Mutating a nanobody against a bacterial P-II protein

The nanobody studied here covers a helical surface of a bacterial nitrogen regulatory protein of the P-II family, where small and aliphatic side chains lie among charged ones. Every structure and binding effect below, however reasonable it looks, is computed rather than measured.

Target sequence: MTLPKHPRTLLVIIAEAALEKSLARDVRRLGAHGYTVYDVRGAGHSGIREGSWEADRSIEMKVICEAEVADRIAAHVLAEYGANFGLSLFFAAVDVLRPGKY

Starting nanobody: QVQLVESGGGLVQPGGSLRLSCAASRSISDAVLLGWYRQAPGKERESVASHFTGGFLFYADSVKGRFTISRDNAKNTVYLQMNSLKPEDTAVYYCTTLLRGSTPFSWGQGTQVTVSS

The two are predicted to dock like this:
Amino acid sequence: MTLPKHPRTLLVIIAEAALEKSLARDVRRLGAHGYTVYDVRGAGHSGIREGSWEADRSIEMKVICEAEVADRIAAHVLAEYGANFGLSLFFAAVDVLRPGKY
Amino acid sequence: QVQLVESGGGLVQPGGSLRLSCAASRSISDAVLLGWYRQAPGKERESVASHFTGGFLFYADSVKGRFTISRDNAKNTVYLQMNSLKPEDTAVYYCTTLLRGSTPFSWGQGTQVTVSS
């Protein structure tokens, strides 16, 4: 038995919590149908404390969308916030069962 | 590497219009993002308008309906038409691009726009 799977892109954005409201607005305006956000803690290599990104609260936002939409979001987020804020982005290929939702 | 040169800034009265231009040193036909950003004194740089691959357009709420981004690939130039200018639009405006196959964003040096009586 095979479930009907449809490929989509998962974009993950790890950022300072202060950016949550802006990121949520940006992803929706750039074509995402929705997102999930939660608080995270972590550390980079080599004394990351310099970024204070973890002691100062960080979030992880997940967006599942078409690849073109994920690319727009990533490009925009890097251009808008990348110079002045702690920020990490990465992509994963995923399958969804309800393609109209993503 | 792409060099970007902004022009068209200046002093204008509230309600006035300006057209900014951004000349690129090489083709912009394959741009992933062509954008205008601005920074007012004491504030973070913010997106104003962006033209993405495929023709998708993004405008900040504060400028939607008043500003229009456009491009002329033959001239390797990006434009920002700014109408109904307000004092809140006072800032240095920067052009940026991310070209397909290029590594970092390229940014211009900025052009000052001042909206004042």
């Amino acid at each position: 038995m095979t479930l009907p799977k449809h490929p989509r892109t998962l974009l993950v954005i790890i950022a300072e919590a202060a950016l949550e409201k802006s990121l949520a607005r940006d992803v929706r305006r750039l074509g995402a149908h929705g997102y999930t956000v939660y608080d995270v803690r972590g550390a980079g290599h080599s004394g990351i404390r310099e970024g204070s990104w973890e002691a100062d609260r960080s979030i992880e936002m997940k967006v599942i969308c078409e690849a073109e939409v994920a690319d727009r979001i990533a490009a925009h987020v890097l251009a808008e916030y990348g110079a002045n804020f702690g920020l990490s982005l990465f992509f994963a290929a995923v399958d969804v069962l309800r393609p109209g939702k993503y | 590497q792409v060099q970007l040169v902004e022009s068209g800034g200046g002093l204008v009265q509230p309600g006035g219009s300006l057209r900014l231009s951004c000349a690129a040193s090489r083709s912009i036909s394959d741009a992933v993002l062509l954008g205008w950003y601005r920074q007012a004194p004491g504030k973070e740089r913010e997106s104003v308008a962006s033209h993405f691959t495929g023709g998708f357009l993004f405008y900040a709420d504060s400028v939607k309906g008043r500003f229009t981004i456009s491009r002329d690939n033959a001239k390797n130039t990006v434009y920002l038409q700014m109408n109904s200018l307000k004092p809140e639009d006072t800032a240095v405006y920067y052009c940026t691009t991310l070209l397909r196959g290029s590594t970092p964003f390229s940014w211009g040096q900025g052009t000052q726009v001042t909206v004042s009586s």

Residues are numbered sequentially along each chain, not by an antibody scheme. All mutations are in the nanobody, and each mutant is made from and compared with the template, the best design so far.

1. T53S/F58D changes two CDR2 residues: Thr53, which grazes target Glu68, and Phe58, which lies against target Arg29, Leu30 and His76. The pair is predicted to boost binding and becomes the template. Ser53 still grazes Glu68. Asp58 gives up His76 but stays against Leu30 and Arg29, taking over the salt bridge to Arg29 from the nanobody's Asp61. Combining packing and charge pairing in one residue may explain the gain, though Ser53 could contribute.

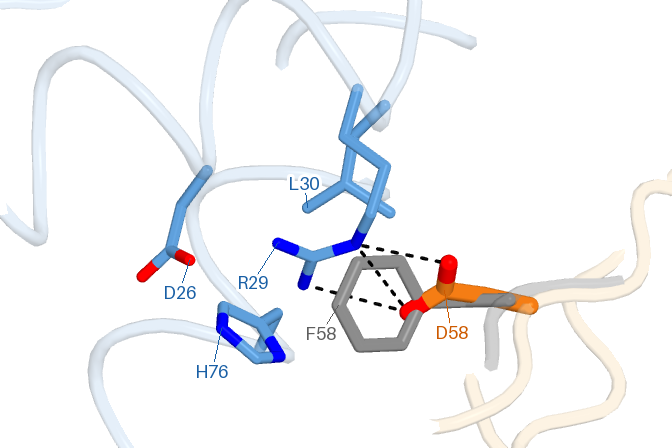
F58D beside target Asp26, Arg29, Leu30 and His76, with the old side chain gray, the new one orange and target residues blue. Throughout, dashed lines are the polar contacts of just the one model drawn; the discussion ignores those that don't recur across predictions.

2. G54N adds a side chain to a CDR2 glycine that brushes target Glu68. This is predicted to diminish binding sharply, and the mutant has no reliable docking arrangement. The loop may need glycine's backbone freedom, or there may be no room for a side chain.

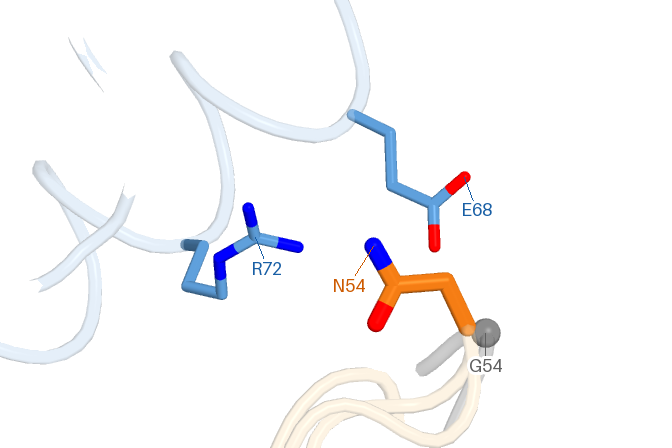
G54N overlaid on the template's pose, near target Glu68 and Arg72.

3. F52Q/F56Q/L98M replaces two CDR2 rings and a CDR3 leucine. Phe52 and Phe56 both rest on target Leu30 and Arg72, Phe52 also reaches His76, and Leu98 just meets target Ala75. Predicted binding is greatly diminished, with no dependable model of the complex. Glutamine probably covers Leu30 and the long stem of Arg72 poorly, but the three effects cannot be separated.

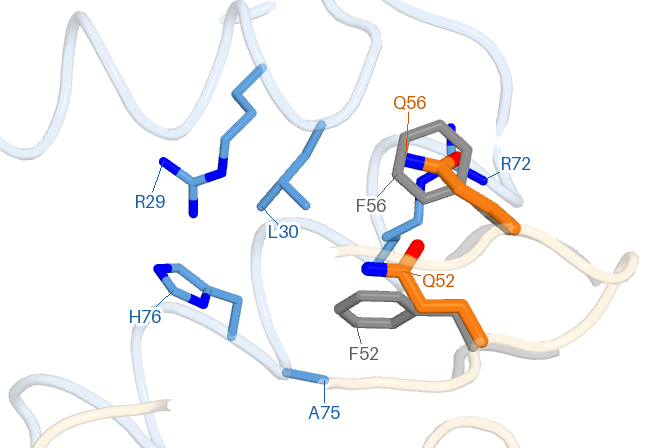
F52Q and F56Q overlaid on the template's pose, with target Arg29, Leu30, Arg72, Ala75 and His76.

4. V32I/L99R/P104R alters CDR1 Val32, in light contact with target Ala75, and two CDR3 residues that make no lasting target contact. The combination is predicted to boost binding and is carried forward. Ile32 lightly touches target Asp71 as well as Ala75, neither arginine engages the target steadily, and framework Tyr37 loses its contact with target Ala79. These contacts do not clearly explain the gain.

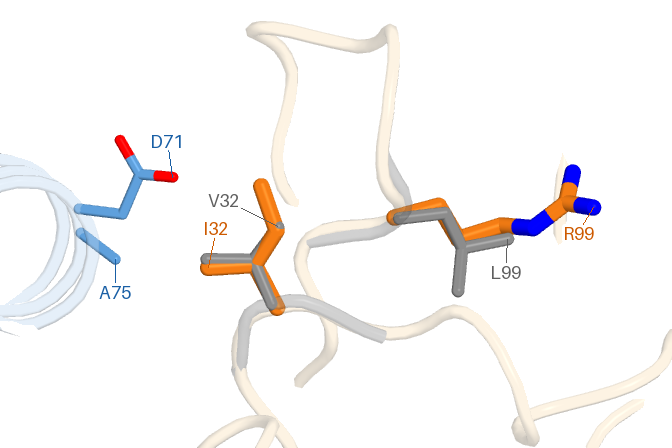
V32I and L99R, with target Asp71 and Ala75.

5. L98F puts a ring in place of Leu98, which in this template sits firmly against target Ala75. The swap is predicted to diminish binding. Phe98 holds no steady contact, although the nanobody's Tyr37 gains contact with target Ala79 and Glu80. The rigid ring seems unable to fit where leucine does.

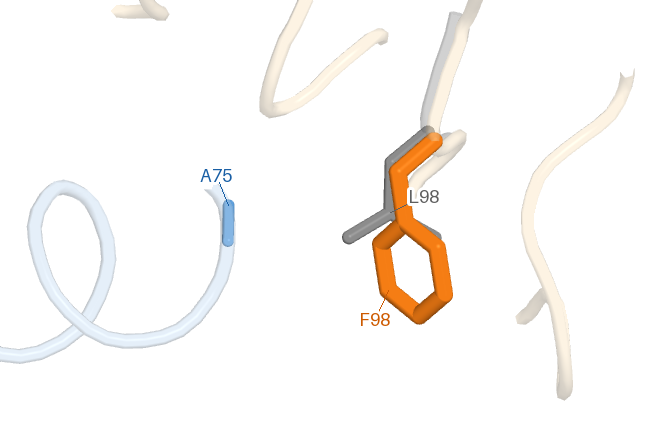
L98F beside target Ala75.

6. I32L/F52S exchanges Ile32, at the edge of target Asp71 and Ala75, for its isomer and shrinks Phe52, which covers target Leu30 and Arg72. The prediction is for severely diminished binding, and the nanobody cannot be placed with confidence. Losing the ring is the likelier cause, since serine is too small and polar to fill its space.

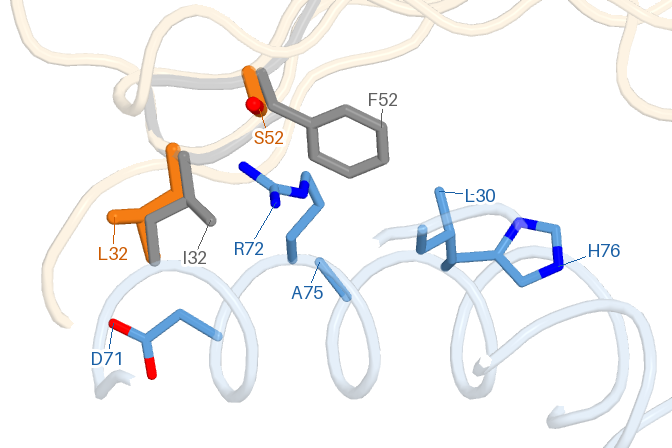
F52S and I32L overlaid on the template's pose, with target Leu30, Asp71, Arg72, Ala75 and His76.

7. G54Y/F56E/F105D changes Gly54 near target Glu68, Phe56 on target Leu30 and Arg72, and CDR3 Phe105, which spans target Ala75, Leu78 and Ala79. Together they are predicted to diminish binding greatly, leaving no trustworthy pose. Any of them could be responsible: the glycine is lost again, and acids replace rings on largely nonpolar surfaces.

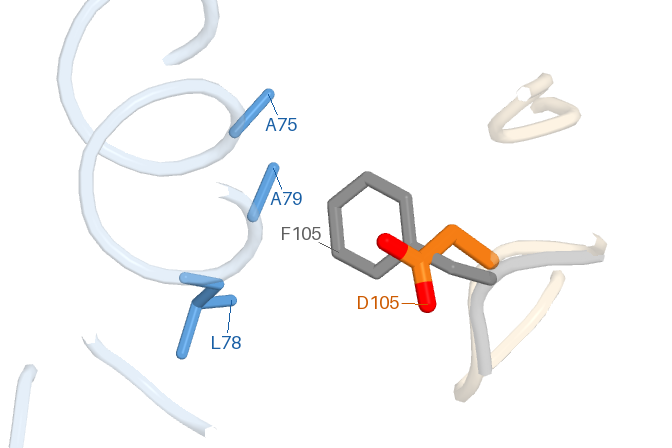
F105D overlaid on the template's pose, with target Ala75, Leu78 and Ala79.

8. L33W enlarges CDR1 Leu33, which nestles against target Ala75. Binding is predicted to diminish steeply. Trp33 contacts target Ala79 instead, suggesting that the indole is too large for the space over Ala75.

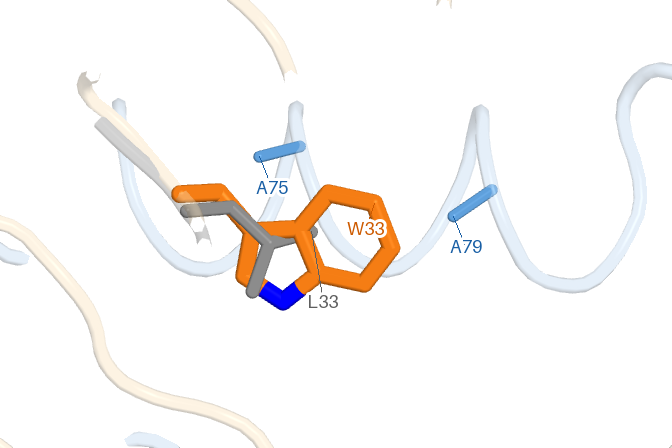
L33W with target Ala75 and Ala79.

9. S53A removes the hydroxyl from Ser53, which skims target Glu68. Predicted binding is essentially unchanged, and the template stays. Ala53 makes the same faint contact, so the hydroxyl appears to add little.

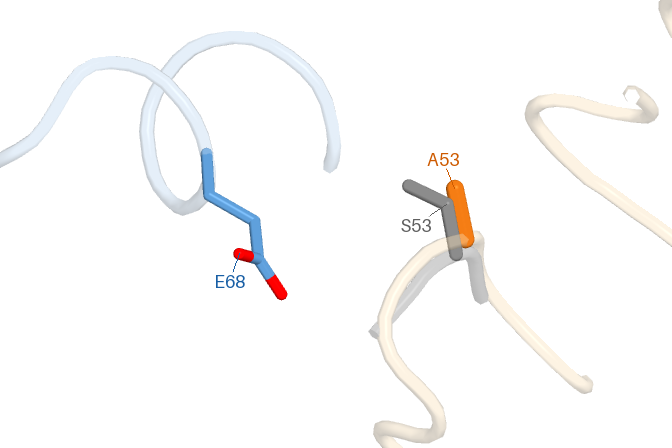
S53A beside target Glu68.

10. I32L/T103I alters Ile32, lightly touching target Asp71 and Ala75, and CDR3 Thr103, which has no stable target contact. The mutant is predicted to bind about as well as the template, which is kept. Neither new residue engages the target steadily, while the nanobody's Tyr37 regains target Ala79. That Leu32 is tolerated here points further to F52S as the problem in mutant 6.

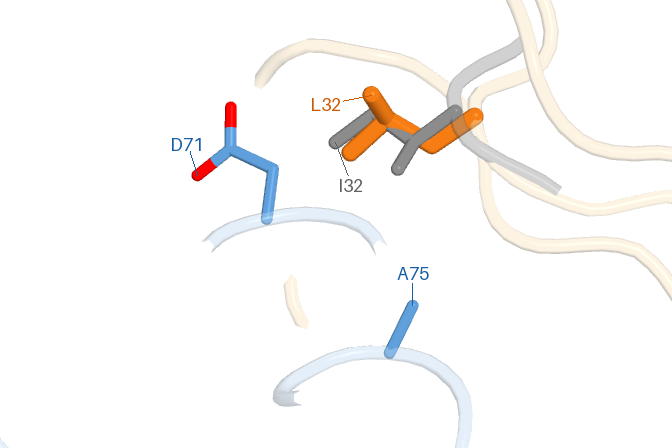
I32L with target Asp71 and Ala75.

11. I32V/D58Y/F105L shortens Ile32 near target Asp71 and Ala75, replaces Asp58 on target Arg29 and Leu30, and trims Phe105 over target Ala75, Leu78 and Ala79. The set is predicted to diminish binding. Val32 keeps the light contacts, and Leu105 loses Ala75. Tyr58 hydrogen-bonds to Arg29, retains Leu30 and reaches target His76, while the salt bridge returns to the nanobody's Asp61 and its Tyr37 gains target Ala79 and Glu80. The added contacts may not make up for the charge lost at 58, but that mutation is not isolated.

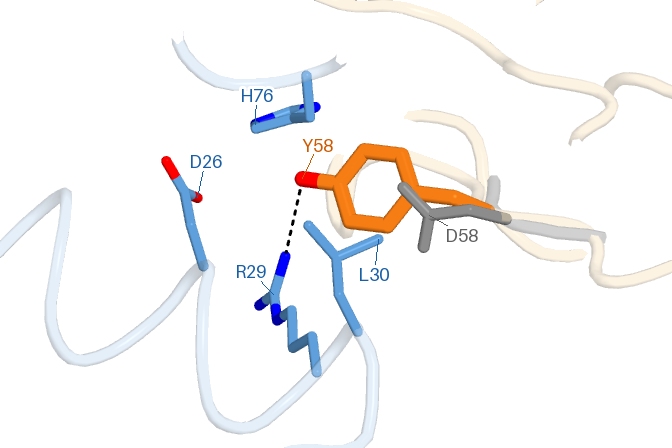
D58Y with target Asp26, Arg29, Leu30 and His76.

12. F52K/F56Q/F105E replaces the rings that cover target Leu30 and Arg72 and the ring on target Ala75, Leu78 and Ala79. Predicted binding diminishes drastically, and no convincing complex emerges. Charged and polar groups are presumably poor substitutes on both patches, where burial would strip them of water.

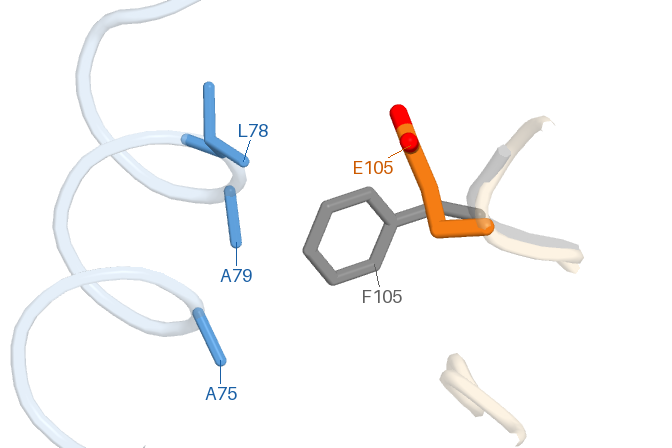
F105E overlaid on the template's pose, with target Ala75, Leu78 and Ala79.

13. F52M/S53Y/L98Y changes Phe52 on target Leu30 and Arg72, Ser53 beside target Glu68, and Leu98 on target Ala75. This mutant is predicted to diminish binding strongly, and its placement is uncertain. Methionine lacks the flat face of Phe52, and Tyr98 may fit as poorly as Phe98, but neither can be blamed alone.

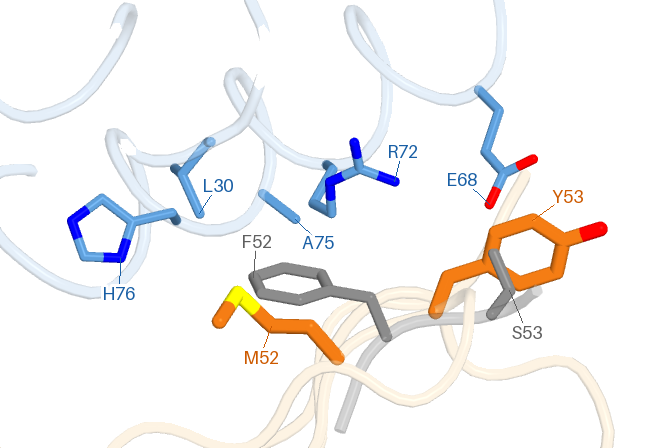
F52M and S53Y with target Leu30, Glu68, Arg72, Ala75 and His76.

14. F105V swaps the ring over target Ala75, Leu78 and Ala79 for a short, branched side chain. It is predicted to boost binding and becomes the template. Val105 keeps Leu78 and Ala79, the nanobody's Ile32 settles against target Asp71, and its Tyr37 contacts Ala79 and hydrogen-bonds to target Glu80. A smaller nonpolar residue may let the neighboring parts of the interface seat more closely.

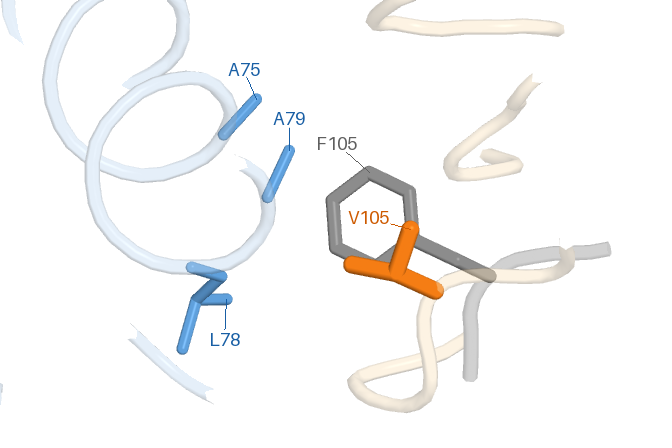
F105V with target Ala75, Leu78 and Ala79.

15. L33F places a ring at Leu33, the CDR1 partner of target Ala75. Diminished binding is predicted. Phe33 touches both Ala75 and Ala79, but the nanobody's Phe52 loses the contact it has with target His76 in this template. Extra bulk here seems to disturb nearby packing.

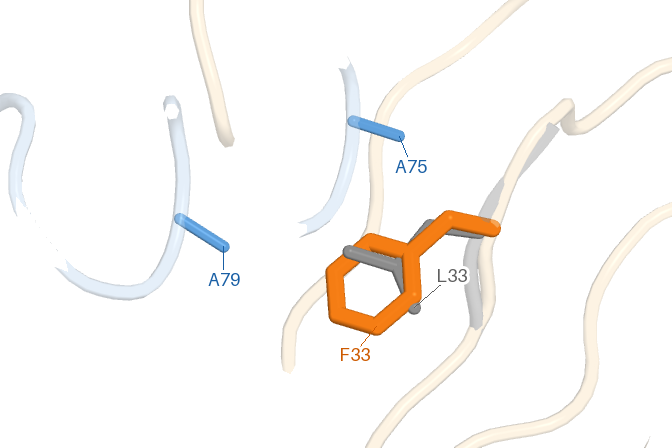
L33F with target Ala75 and Ala79.

16. S53D/L98P alters Ser53, at the margin of target Glu68, and Leu98, on target Ala75. The pair is predicted to diminish binding heavily. Asp53 brings a negative charge close to Glu68, and Pro98 makes no lasting contact. Target Glu80 loses its hydrogen bond to the nanobody's Tyr37 and gains one to the backbone of its Ser47. Charge repulsion and lost packing probably both contribute.

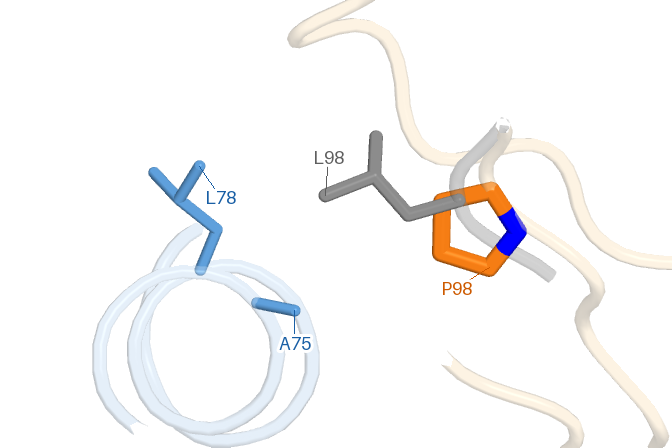
L98P with target Ala75 and Leu78.

17. S53R/F56W lengthens Ser53 near target Glu68 and enlarges Phe56 on target Leu30 and Arg72. No appreciable change in binding is predicted, so the template stands. Arg53 forms a salt bridge with target Asp71, and Trp56 adds target Gly31 to the old ring's contacts. Both appear to be accommodated, yet the added contacts bring no net gain.

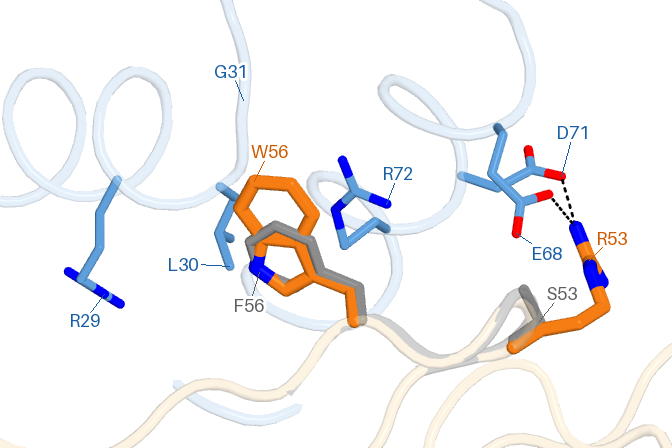
F56W and S53R with target Arg29, Leu30, Gly31, Glu68, Asp71 and Arg72.

18. L33E introduces an acid where Leu33 meets target Ala75. It is predicted to diminish binding markedly. Glu33 still touches Ala75, but the nanobody loses the Tyr37 hydrogen bond to target Glu80 and the Phe52 contact with target His76. A carboxylate against a methyl group likely pays for shedding water and gets nothing back.

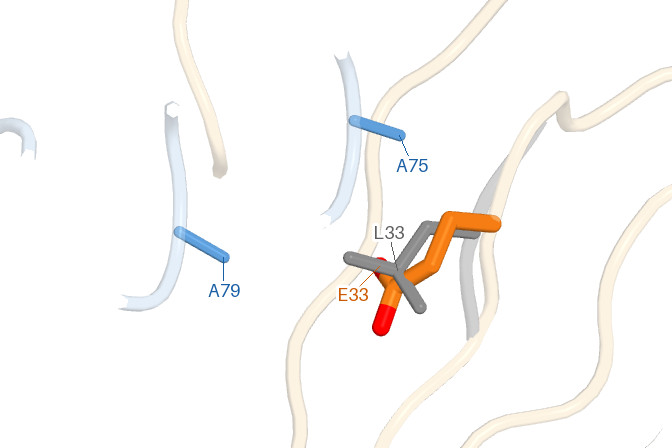
L33E with target Ala75 and Ala79.

19. L33I moves the branch point of the leucine that rests on target Ala75. This is predicted to diminish binding. Ile33 keeps the same partner, so the contacts do not explain the loss; branching next to the backbone may simply fit less well.

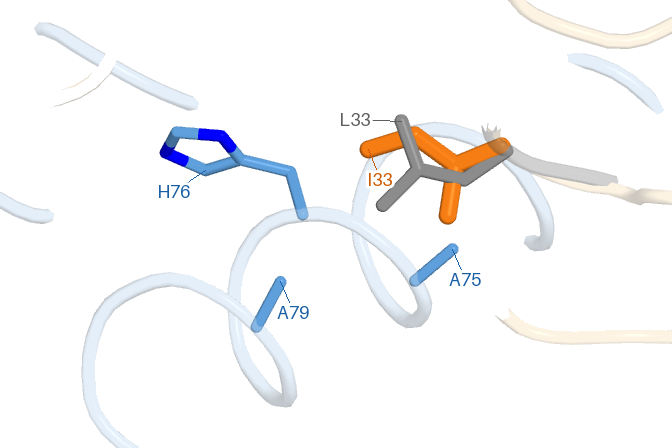
L33I with target Ala75, His76 and Ala79.

The best design overall is mutant 14, which carries V32I/T53S/F58D/L99R/P104R/F105V. It has a confidently modelled interface and is predicted to bind far better than the starting nanobody.

Final nanobody: QVQLVESGGGLVQPGGSLRLSCAASRSISDAILLGWYRQAPGKERESVASHFSGGFLDYADSVKGRFTISRDNAKNTVYLQMNSLKPEDTAVYYCTTLRRGSTRVSWGQGTQVTVSS

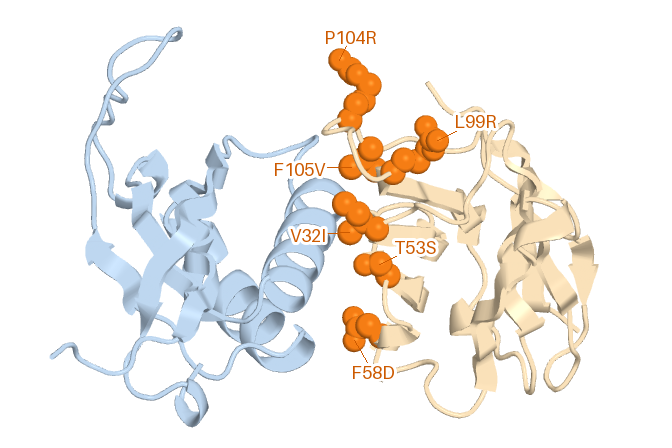
The whole final complex, with the target pale blue, the nanobody pale orange and side chains that differ from the start as orange spheres.

Against this target, the predictions favor closely fitted aliphatic side chains on the patch formed by Ala75, Leu78 and Ala79. Nanobody positions 33 and 98 do best with leucine against Ala75, and position 105 with valine against Leu78 and Ala79. Framework Tyr37 and Trp107 also cover Ala79, Tyr37 hydrogen-bonds to target Glu80, and Ile32 rests on target Asp71. Over target Leu30 and Arg72, the predictions favor aromatic rings, with phenylalanine at nanobody position 52 and phenylalanine or perhaps tryptophan at 56. Aspartate at 58, paired with target Arg29, also appears helpful, although it is never tested alone.

The predictions argue against any tested replacement of the nanobody's Leu33 or Gly54, and against rings or proline at 98. Mutants with polar or charged residues at 52, 56 or 105 also fare poorly, always in combination with other mutations. Position 53 is more permissive, but an acid there, facing target Glu68, is probably best avoided.